# Questions at a Nanobody Interface: Nucleotidyltransferase Domain-Containing Protein

The target is the nucleotidyltransferase domain-containing protein from Parashewanella.

Target sequence: MIEIRKKDLLTIKHIAANTLIDGSKLWAYGSRVKGTSYEASDLDLVIITPKGKVNDIVDFREKLQESTLPILVQAYGWEYLPEHFKASIKTCYEEILF

Starting nanobody, with residues counted sequentially along the chain: QVQLQESGGGLVQAGGSLRLSCAASGSTSGIISMGWYRQAPGKEREFVAGILRAGFTAYADSVKGRFTISRDNDTVYLQMNSLKPEDTAVYYCAADVLVSRRDGELEDYWGQGTQVTVSS

In silico complex, binder last:
């Protein structure tokens, strides 16, 4: 379970559905998934882009930033992350279905 | 360009502790992660610990529970506890910097290294 307000999760789902390429996945990780978050903790996301497709990660981050979300959302593209971060994220994540 | 300066290496007895520091300077706004690698004589360089700008950490299995990476702005630290002779190596700071662009492509930068020697 992601430590986040239900309405903020719905906002994220809405933005993802309207911004990311069909077939993309969105994973939450970090303190809000591990159960170690505090009120102002960032929400950490990775975007998994379908093979052969391209997502505009900057556009996605900007839309989250301009939204009503009361917390900062960090978003990275999965494909270019160093492997040791990928390995660590895979041990403890929550998929956001949108 | 990013420059990385390590410090804190030295000689310590097994069971002891050291704290490494790495200060990044230059065009640091594009740094998305920093971390530590090490290379012992005759071995390939291996990952030790890394931290994303957002604070997420990753560790090699061989150091989990003994080493802690942390960040304060553009300086990262590696607290090394319960040191073993096997930890003897040159420790390198590295940074992954966003070269682009909307797809998130990265380029890596490296420090000059600092020697850590753990005696029995």
């Amino acid at each position: 379970m992601i430590e986040i307000r239900k309405k903020d999760l719905l906002t994220i789902k809405h933005i993802a559905a309207n911004t990311l390429i069909d077939g993309s996945k969105l994973w939450a990780y970090g303190s809000r998934v591990k159960g170690t978050s505090y009120e102002a903790s960032d929400l950490d996301l990775v975007i998994i882009t379908p093979k052969g497709k391209v997502n505009d990660i900057v556009d996605f981050r900007e839309k989250l930033q301009e939204s009503t979300l009361p917390i900062l959302v960090q978003a990275y593209g999965w494909e270019y992350l160093p492997e040791h971060f990928k390995a660590s994220i895979k041990t403890c994540y929550e998929e956001i279905l949108f | 360009q990013v420059q990385l300066q390590e410090s804190g290496g030295g000689l310590v007895q097994a069971g002891g502790s050291l704290r490494l520091s790495c200060a990044a300077s230059g065009s640091t706004s594009g740094i998305i992660s920093m971390g530590w690698y090490r290379q012992a004589p005759g071995k390939e360089r291996e990952f030790v610990a890394g931290i994303l700008r957002a604070g997420f950490t990753a560790y090699a299995d061989s150091v989990k529970g003994r080493f802690t990476i942390s960040r304060d702005n553009d300086t990262v630290y590696l607290q090394m506890n319960s040191l073993k002779p096997e930890d003897t190596a040159v420790y390198y700071c590295a940074a992954d910097v966003l070269v682009s662009r909307r797809d998130g492509e990265l380029e890596d930068y490296w420090g000059q290294g600092t020697q850590v020697t753990v005696s029995s």

Structures and binding effects alike are computed here, not measured, and may be mistaken.

## The CDR2 and CDR3 loops

Trial 1: What happens when R53P and F56R in CDR2 are combined with R102K in CDR3?

Prediction: The variant ranks lower than the starting design, which remains the best design so far. In that design, binder Phe56 nestles among target Tyr29, Gly30, Phe85, Ser88 and Ile89, while Arg53 only grazes Tyr76 and Arg102 has no lasting contact. The variant's pose is too uncertain to show what replaces these contacts. One plausible reason is that F56R puts a charged side chain where an aromatic one had nonpolar neighbors, but the three replacements are not separated.

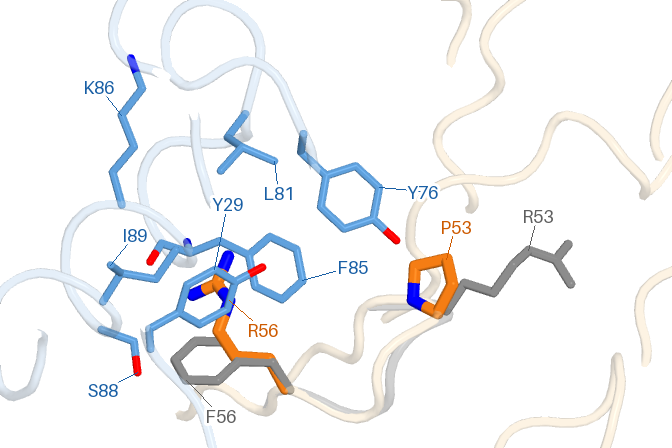
Close-up of F56R and R53P, with the variant laid onto the earlier design's pose: old side chains gray, new ones orange, and target residues including Tyr29, Phe85 and Ile89 blue. Only one of the repeated predictions is pictured each time, with dashes for its possible hydrogen bonds; a bond that most other predictions lack is treated as absent in the text.

Trial 2: Does G104Y, a single replacement in CDR3, help the binder?

Prediction: Predicted affinity decreases, so Gly104 stays. Glycine has no side chain and makes only a marginal contact with target Tyr80. Tyrosine brings a large aromatic ring with a polar hydroxyl, but the model does not settle on a reliable position for it. The contacts therefore don't explain the result.

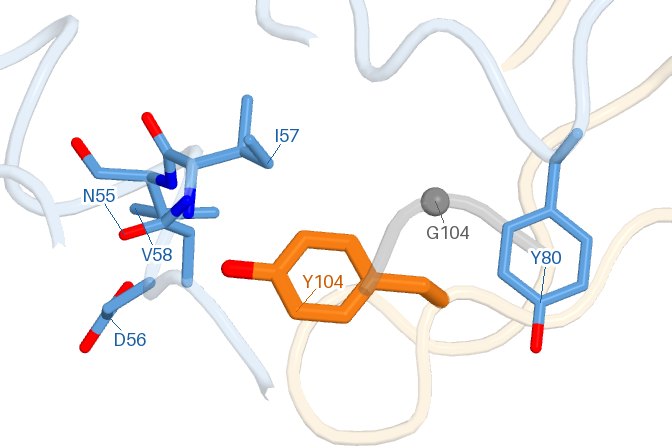
Close-up of G104Y, with the variant laid onto the earlier design's pose, near target residues Asn55, Asp56, Ile57, Val58 and Tyr80.

Trial 3: How does the design respond to G50N in CDR2 together with R102S and L106K in CDR3?

Prediction: This is a poorer predicted binder, and none of the three replacements is kept. Binder Leu106 had rested against target Pro82, Gly50 had touched Phe85 only lightly, and Arg102 had held nothing steadily. The new contacts cannot be read with confidence. Swapping nonpolar leucine for charged lysine beside a proline may contribute, though the trial cannot single it out.

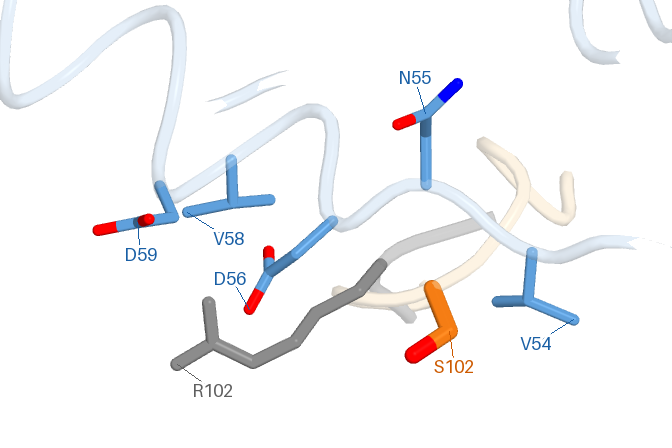
Close-up of R102S near target residues Val54, Asn55, Asp56, Val58 and Asp59.

## The CDR2 surface

Trial 4: Can isoleucine serve at two neighboring CDR2 positions, through L52I and R53I?

Prediction: The pair is predicted to bind worse than the best design so far, so Leu52 and Arg53 remain. Leu52 had packed against target Leu81 and Phe85, whereas Arg53 had made only slight contact with Tyr76. Leucine and isoleucine are both nonpolar and equal in atom count, so size and polarity offer no ready reason at position 52. With no dependable pose for the variant, the cause stays open.

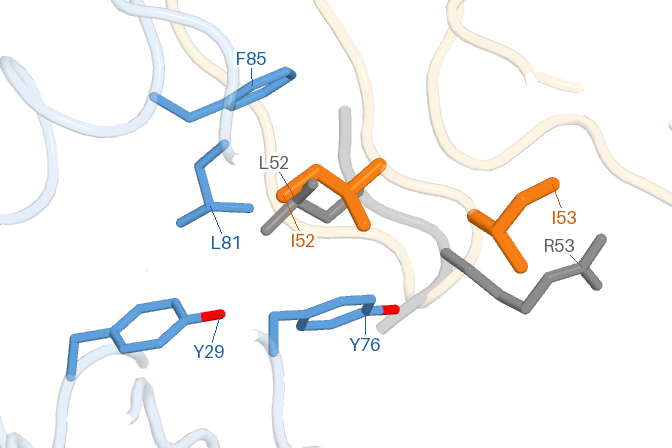
Close-up of L52I and R53I near target residues Tyr29, Tyr76, Leu81 and Phe85.

Trial 5: What is the effect of A54F in CDR2 alongside D96M and D103I in CDR3?

Prediction: The variant ranks lower, and all three original residues are retained. Ala54 had sat against target Gln74, while Asp96 and Asp103 had only brushed Pro82 and Tyr80, respectively. The variant's contacts are not reliably modelled. Phenylalanine is much larger than alanine, so crowding at position 54 is a possible reason, but the two CDR3 replacements could also matter.

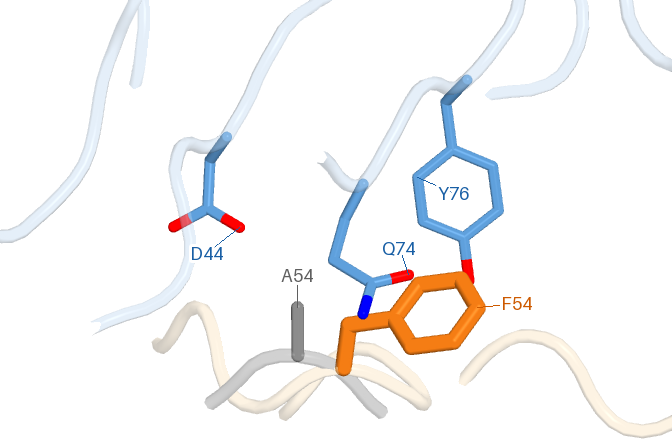
Close-up of A54F near target residues Asp44, Gln74 and Tyr76.

Trial 6: What do the larger side chains of G50V and I51F do at the start of CDR2?

Prediction: Predicted affinity decreases, and the best design so far is unchanged. Both Gly50 and Ile51 had made only light contact with target Phe85. The model gives no trustworthy pose for their replacements. The added bulk may be hard to accommodate, but that is an inference, and the two positions were changed together.

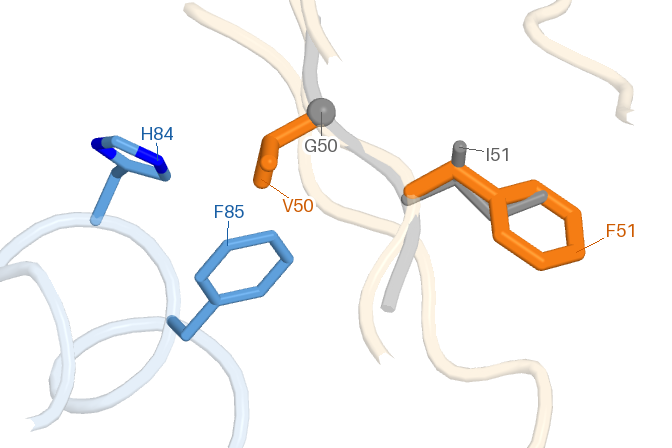
Close-up of G50V and I51F, with the variant laid onto the earlier design's pose, near target residues His84 and Phe85.

## Position 58 and the CDR3 loop

Trial 7: What follows from A58V in CDR2 paired with D103F in CDR3?

Prediction: The pair is a far better predicted binder and becomes the best design so far; Val58 and Phe103 are carried forward. Ala58 had contacted target His84 and Phe85, and Val58 keeps both while adding Ser88. Asp103 had barely reached Tyr80, whereas Phe103 packs against Val54. Larger nonpolar side chains may explain the extra contact, but the gain cannot be divided between the two.

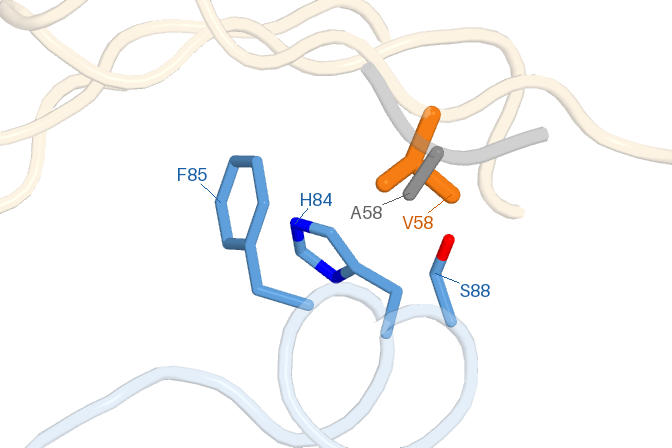
Close-up of A58V near target residues His84, Phe85 and Ser88.

Trial 8: Is an aromatic ring useful at CDR3 position 106, through L106F?

Prediction: No, this single replacement ranks far lower, so Leu106 stays. In the best design so far, Leu106 lies against both target Tyr80 and Pro82. No reliable pose emerges with phenylalanine. Its greater bulk may disturb the fit, although the contacts cannot confirm this.

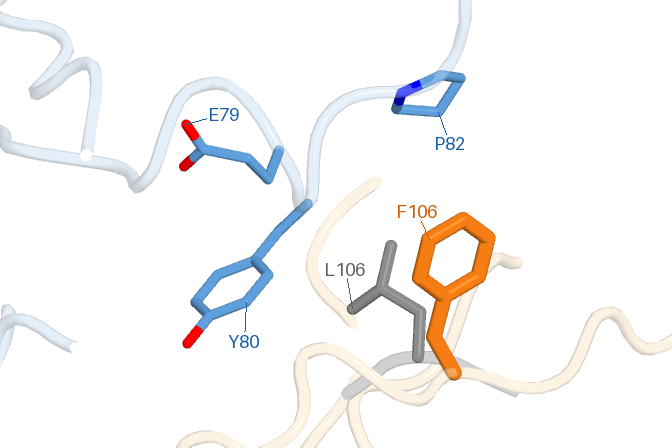
Close-up of L106F near target residues Glu79, Tyr80 and Pro82.

Trial 9: How do D96S, R102P and F103Y act together within CDR3?

Prediction: The combination is predicted to bind worse, and the earlier residues are kept. Arg102 had formed a salt bridge with target Asp56. Pro102 loses it, packing against Val54 instead and gaining a backbone hydrogen bond to Tyr80. Tyr103 keeps Phe103's contact with Val54, Ser96 still touches Pro82 only weakly, and binder Leu52 gains Leu81. Losing the positive charge opposite Asp56 may outweigh these gains, but the replacements are not isolated.

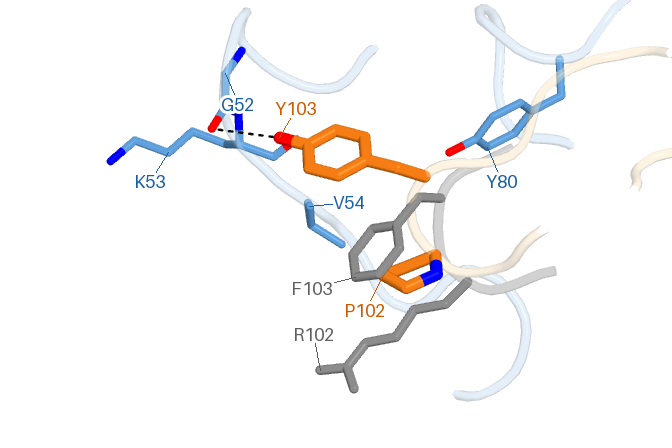
Close-up of R102P and F103Y, with the old binder laid onto the new pose, near target residues Gly52, Lys53, Val54 and Tyr80.

Trial 10: Can a small polar residue take over at position 106, through L106S?

Prediction: Predicted affinity decreases greatly, so Leu106 is retained again. Leucine's contacts with target Tyr80 and Pro82 disappear, and serine makes no lasting contact of its own. Elsewhere, binder Ile32 in CDR1 also loses its packing against Tyr80. Serine's smaller, polar side chain is a likely reason for the lost nonpolar contact.

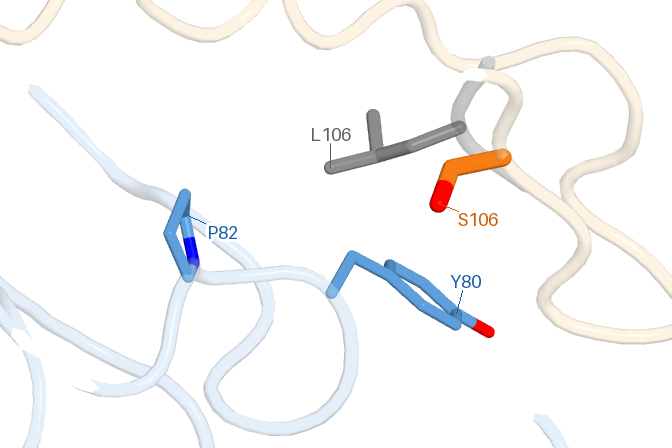
Close-up of L106S near target residues Tyr80 and Pro82.

## Aromatic and polar contacts around Tyr76 and Tyr80

Trial 11: What does the small change A54S do in CDR2?

Prediction: It is a better predicted binder, and Ser54 joins the best design so far. Both alanine and serine pack against target Gln74 and Tyr76, and both make a backbone hydrogen bond to Tyr76. The listed contacts are the same before and after, so they don't explain the improvement. Serine does add a small polar group, but no new bond is seen from it.

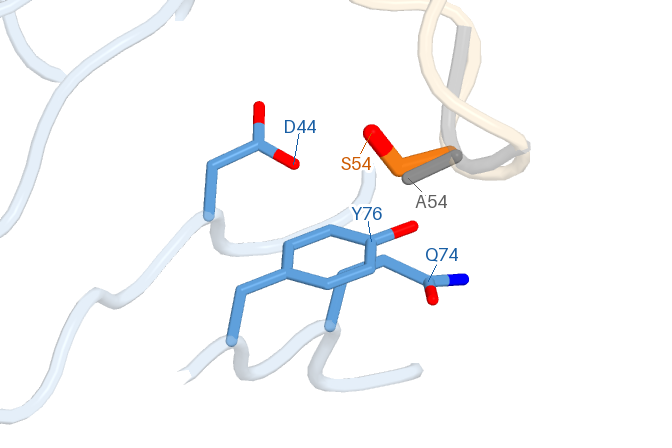
Close-up of A54S near target residues Asp44, Gln74 and Tyr76.

Trial 12: What is the combined effect of R53W in CDR2 with F103D, G104Y and D108E in CDR3?

Prediction: The variant ranks higher and becomes the best design so far, carrying all four replacements forward. Trp53 makes a backbone hydrogen bond to target Tyr76, where Arg53 had made only slight contact. Tyr104 packs against Ile57, Glu79 and Tyr80, and its side chain hydrogen-bonds to the backbone of Asn55. Asp103 gives up Phe103's contact with Val54, while position 108 has no steady contact either way. Tyrosine's aromatic and polar character may help, but G104Y ranked lower alone in the starting design, so its benefit may depend on the surrounding residues.

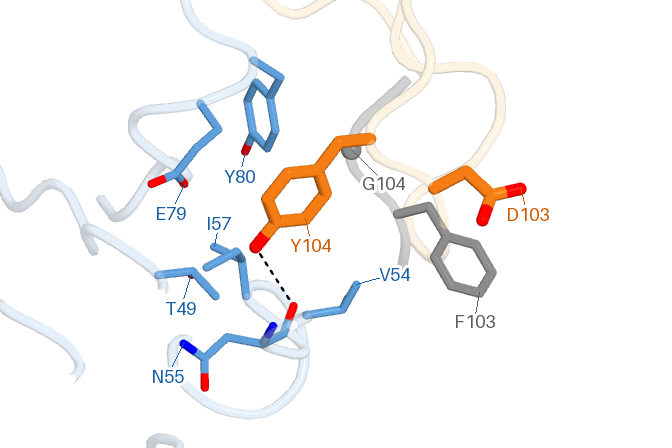
Close-up of G104Y and F103D near target residues Thr49, Val54, Asn55, Ile57, Glu79 and Tyr80.

Trial 13: Does L106F behave differently now that the neighboring residues have changed?

Prediction: It remains a far poorer predicted binder, and Leu106 is kept. This time the pose shows Phe106 still packing against target Tyr80, just as Leu106 does. Binder Ile32, however, loses its own contact with Tyr80. The larger ring may disturb its surroundings, which would fit the loss, but direct contact at position 106 does not account for the size of the drop.

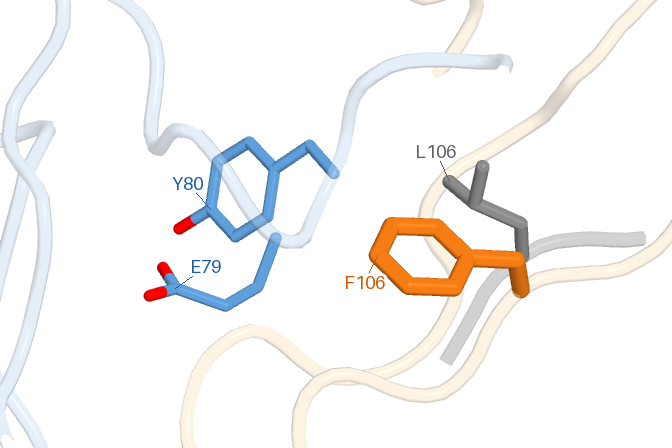
Close-up of L106F near target residues Glu79 and Tyr80.

## Polar groups and charge around Ser88 and Asp56

Trial 14: What happens when V58S in CDR2 accompanies S100R and E108D in CDR3?

Prediction: Predicted affinity decreases, leaving Val58, Ser100 and Glu108 in place. Ser58 gains hydrogen bonds to target Ser88 and to the backbone of His84, and still packs against Phe85, but valine's packing against His84 and Ser88 is lost. Positions 100 and 108 make no steady contact before or after. Elsewhere, binder Arg101 loses its salt bridge with Asp56 and its contact with Val58 of the target, and Ile32 loses Tyr80, while Leu52 gains Leu81. The lost charge pairing may contribute, but no single replacement can be blamed.

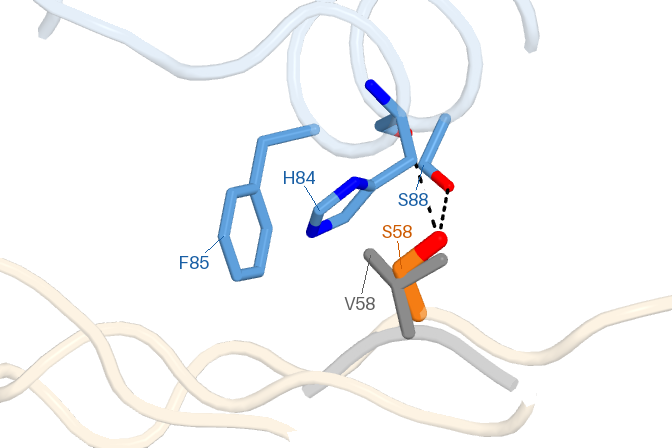
Close-up of V58S near target residues His84, Phe85 and Ser88.

Trial 15: Can two aromatic replacements, S54Y in CDR2 and R101W in CDR3, improve the fit?

Prediction: The pair is predicted to bind worse, so Ser54 and Arg101 stay. Tyr54 still packs against target Gln74 and Tyr76 but loses the backbone hydrogen bond to Tyr76. Trp101 contacts Val54 and Asp56, yet gives up arginine's salt bridge with Asp56 and its packing against Val58. Binder Leu106 gains Pro82. Uncharged tryptophan cannot replace that salt bridge, a likely but unisolated part of the decline.

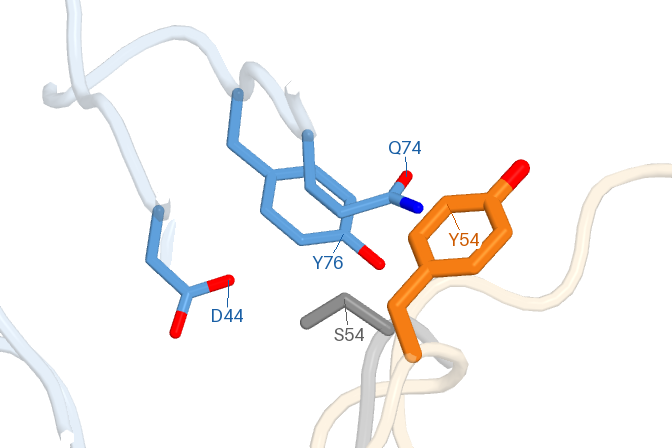
Close-up of S54Y near target residues Asp44, Gln74 and Tyr76.

Trial 16: How do S100G, R102K and L106P work as a set in CDR3?

Prediction: The set is a better predicted binder and becomes the best design so far, with all three replacements carried forward. Lys102 packs against target Val54 and Asp56, where Arg102 had only skimmed Val54. Pro106 preserves leucine's contact with Tyr80, and position 100 still has no steady contact. Binder Arg101 also gains a salt bridge with Glu62. More favorable contact between positive and negative charges may help, though the three replacements share the credit.

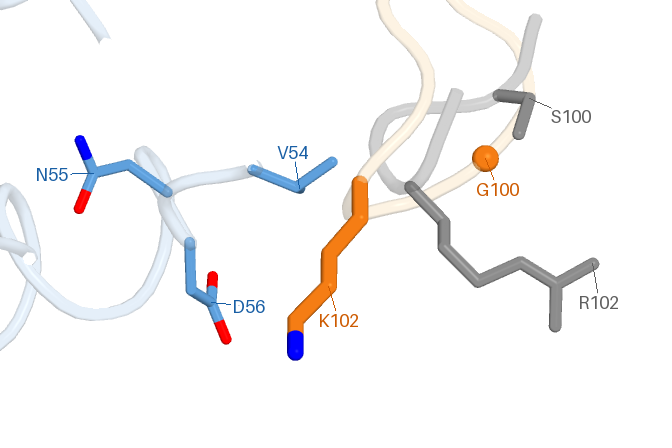
Close-up of R102K and S100G near target residues Val54, Asn55 and Asp56.

Trial 17: What do I51L and F56Y in CDR2 do alongside D103R in CDR3?

Prediction: The variant ranks far lower, so Ile51, Phe56 and Asp103 remain. Tyr56 keeps all of phenylalanine's target contacts and adds a hydrogen bond to Ser88. Leu51 and Arg103 touch Phe85 and Tyr80 as lightly as their predecessors did. The losses lie elsewhere: binder Val58 from His84, Arg101's packing from Asp56, and Lys102 from Val54. These may contribute, but the contacts at the replaced positions don't explain so large a fall.

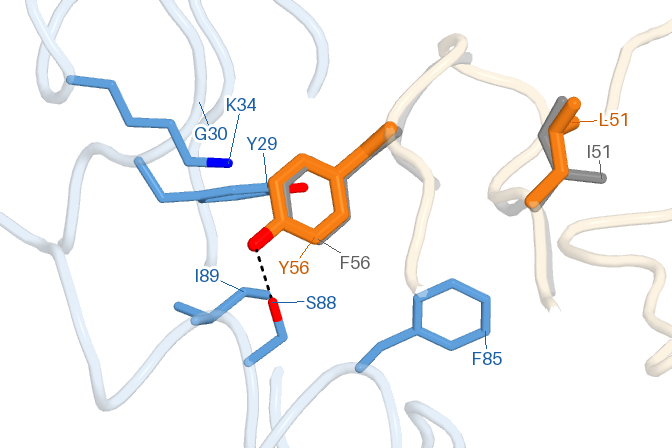
Close-up of F56Y and I51L near target residues Tyr29, Gly30, Lys34, Phe85, Ser88 and Ile89.

## The assembled interface

The design from trial 16 is the overall best, and its predicted affinity is far higher than that of the starting design. It carries R53W, A54S, A58V, S100G, R102K, G104Y, L106P and D108E; position 103 is aspartate, as at the start.

Final nanobody sequence: QVQLQESGGGLVQAGGSLRLSCAASGSTSGIISMGWYRQAPGKEREFVAGILWSGFTVYADSVKGRFTISRDNDTVYLQMNSLKPEDTAVYYCAADVLVGRKDYEPEEYWGQGTQVTVSS

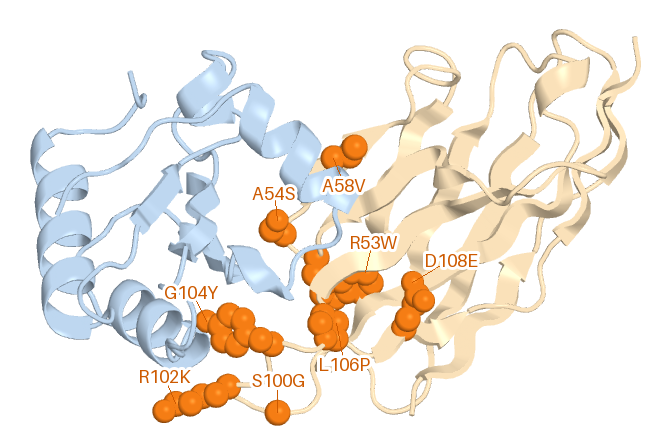
The whole final complex, with the target pale blue, the binder pale orange, and side chains that differ from the start shown as orange spheres.

## What this target wants from a binder

The predictions favor a nonpolar CDR2 surface against target His84, Phe85 and Ile89. Phe56 is central to it, and both variants that replaced it rank lower, though always with other changes. At position 58, valine appears in a gain and serine in a loss, again in combinations. Position 54 favors a small residue: serine improves on alanine by itself, while phenylalanine and tyrosine appear only in poorer groups.

In CDR3, the predictions favor a compact nonpolar residue at position 106, facing Tyr80. Serine and phenylalanine each rank far lower alone, and proline belongs to an improving set. Positive charge at 101 and 102 suits acidic Asp56 and Glu62, although its separate value is untested. Tyr104 offers both packing and hydrogen bonding, but its apparent benefit depends on context.

The predictions advise against bulk at positions 50 and 54, and against trading established packing for a new hydrogen bond without checking the rest of the interface. Position 103 gives no simple rule, since both phenylalanine and aspartate occur in improving combinations.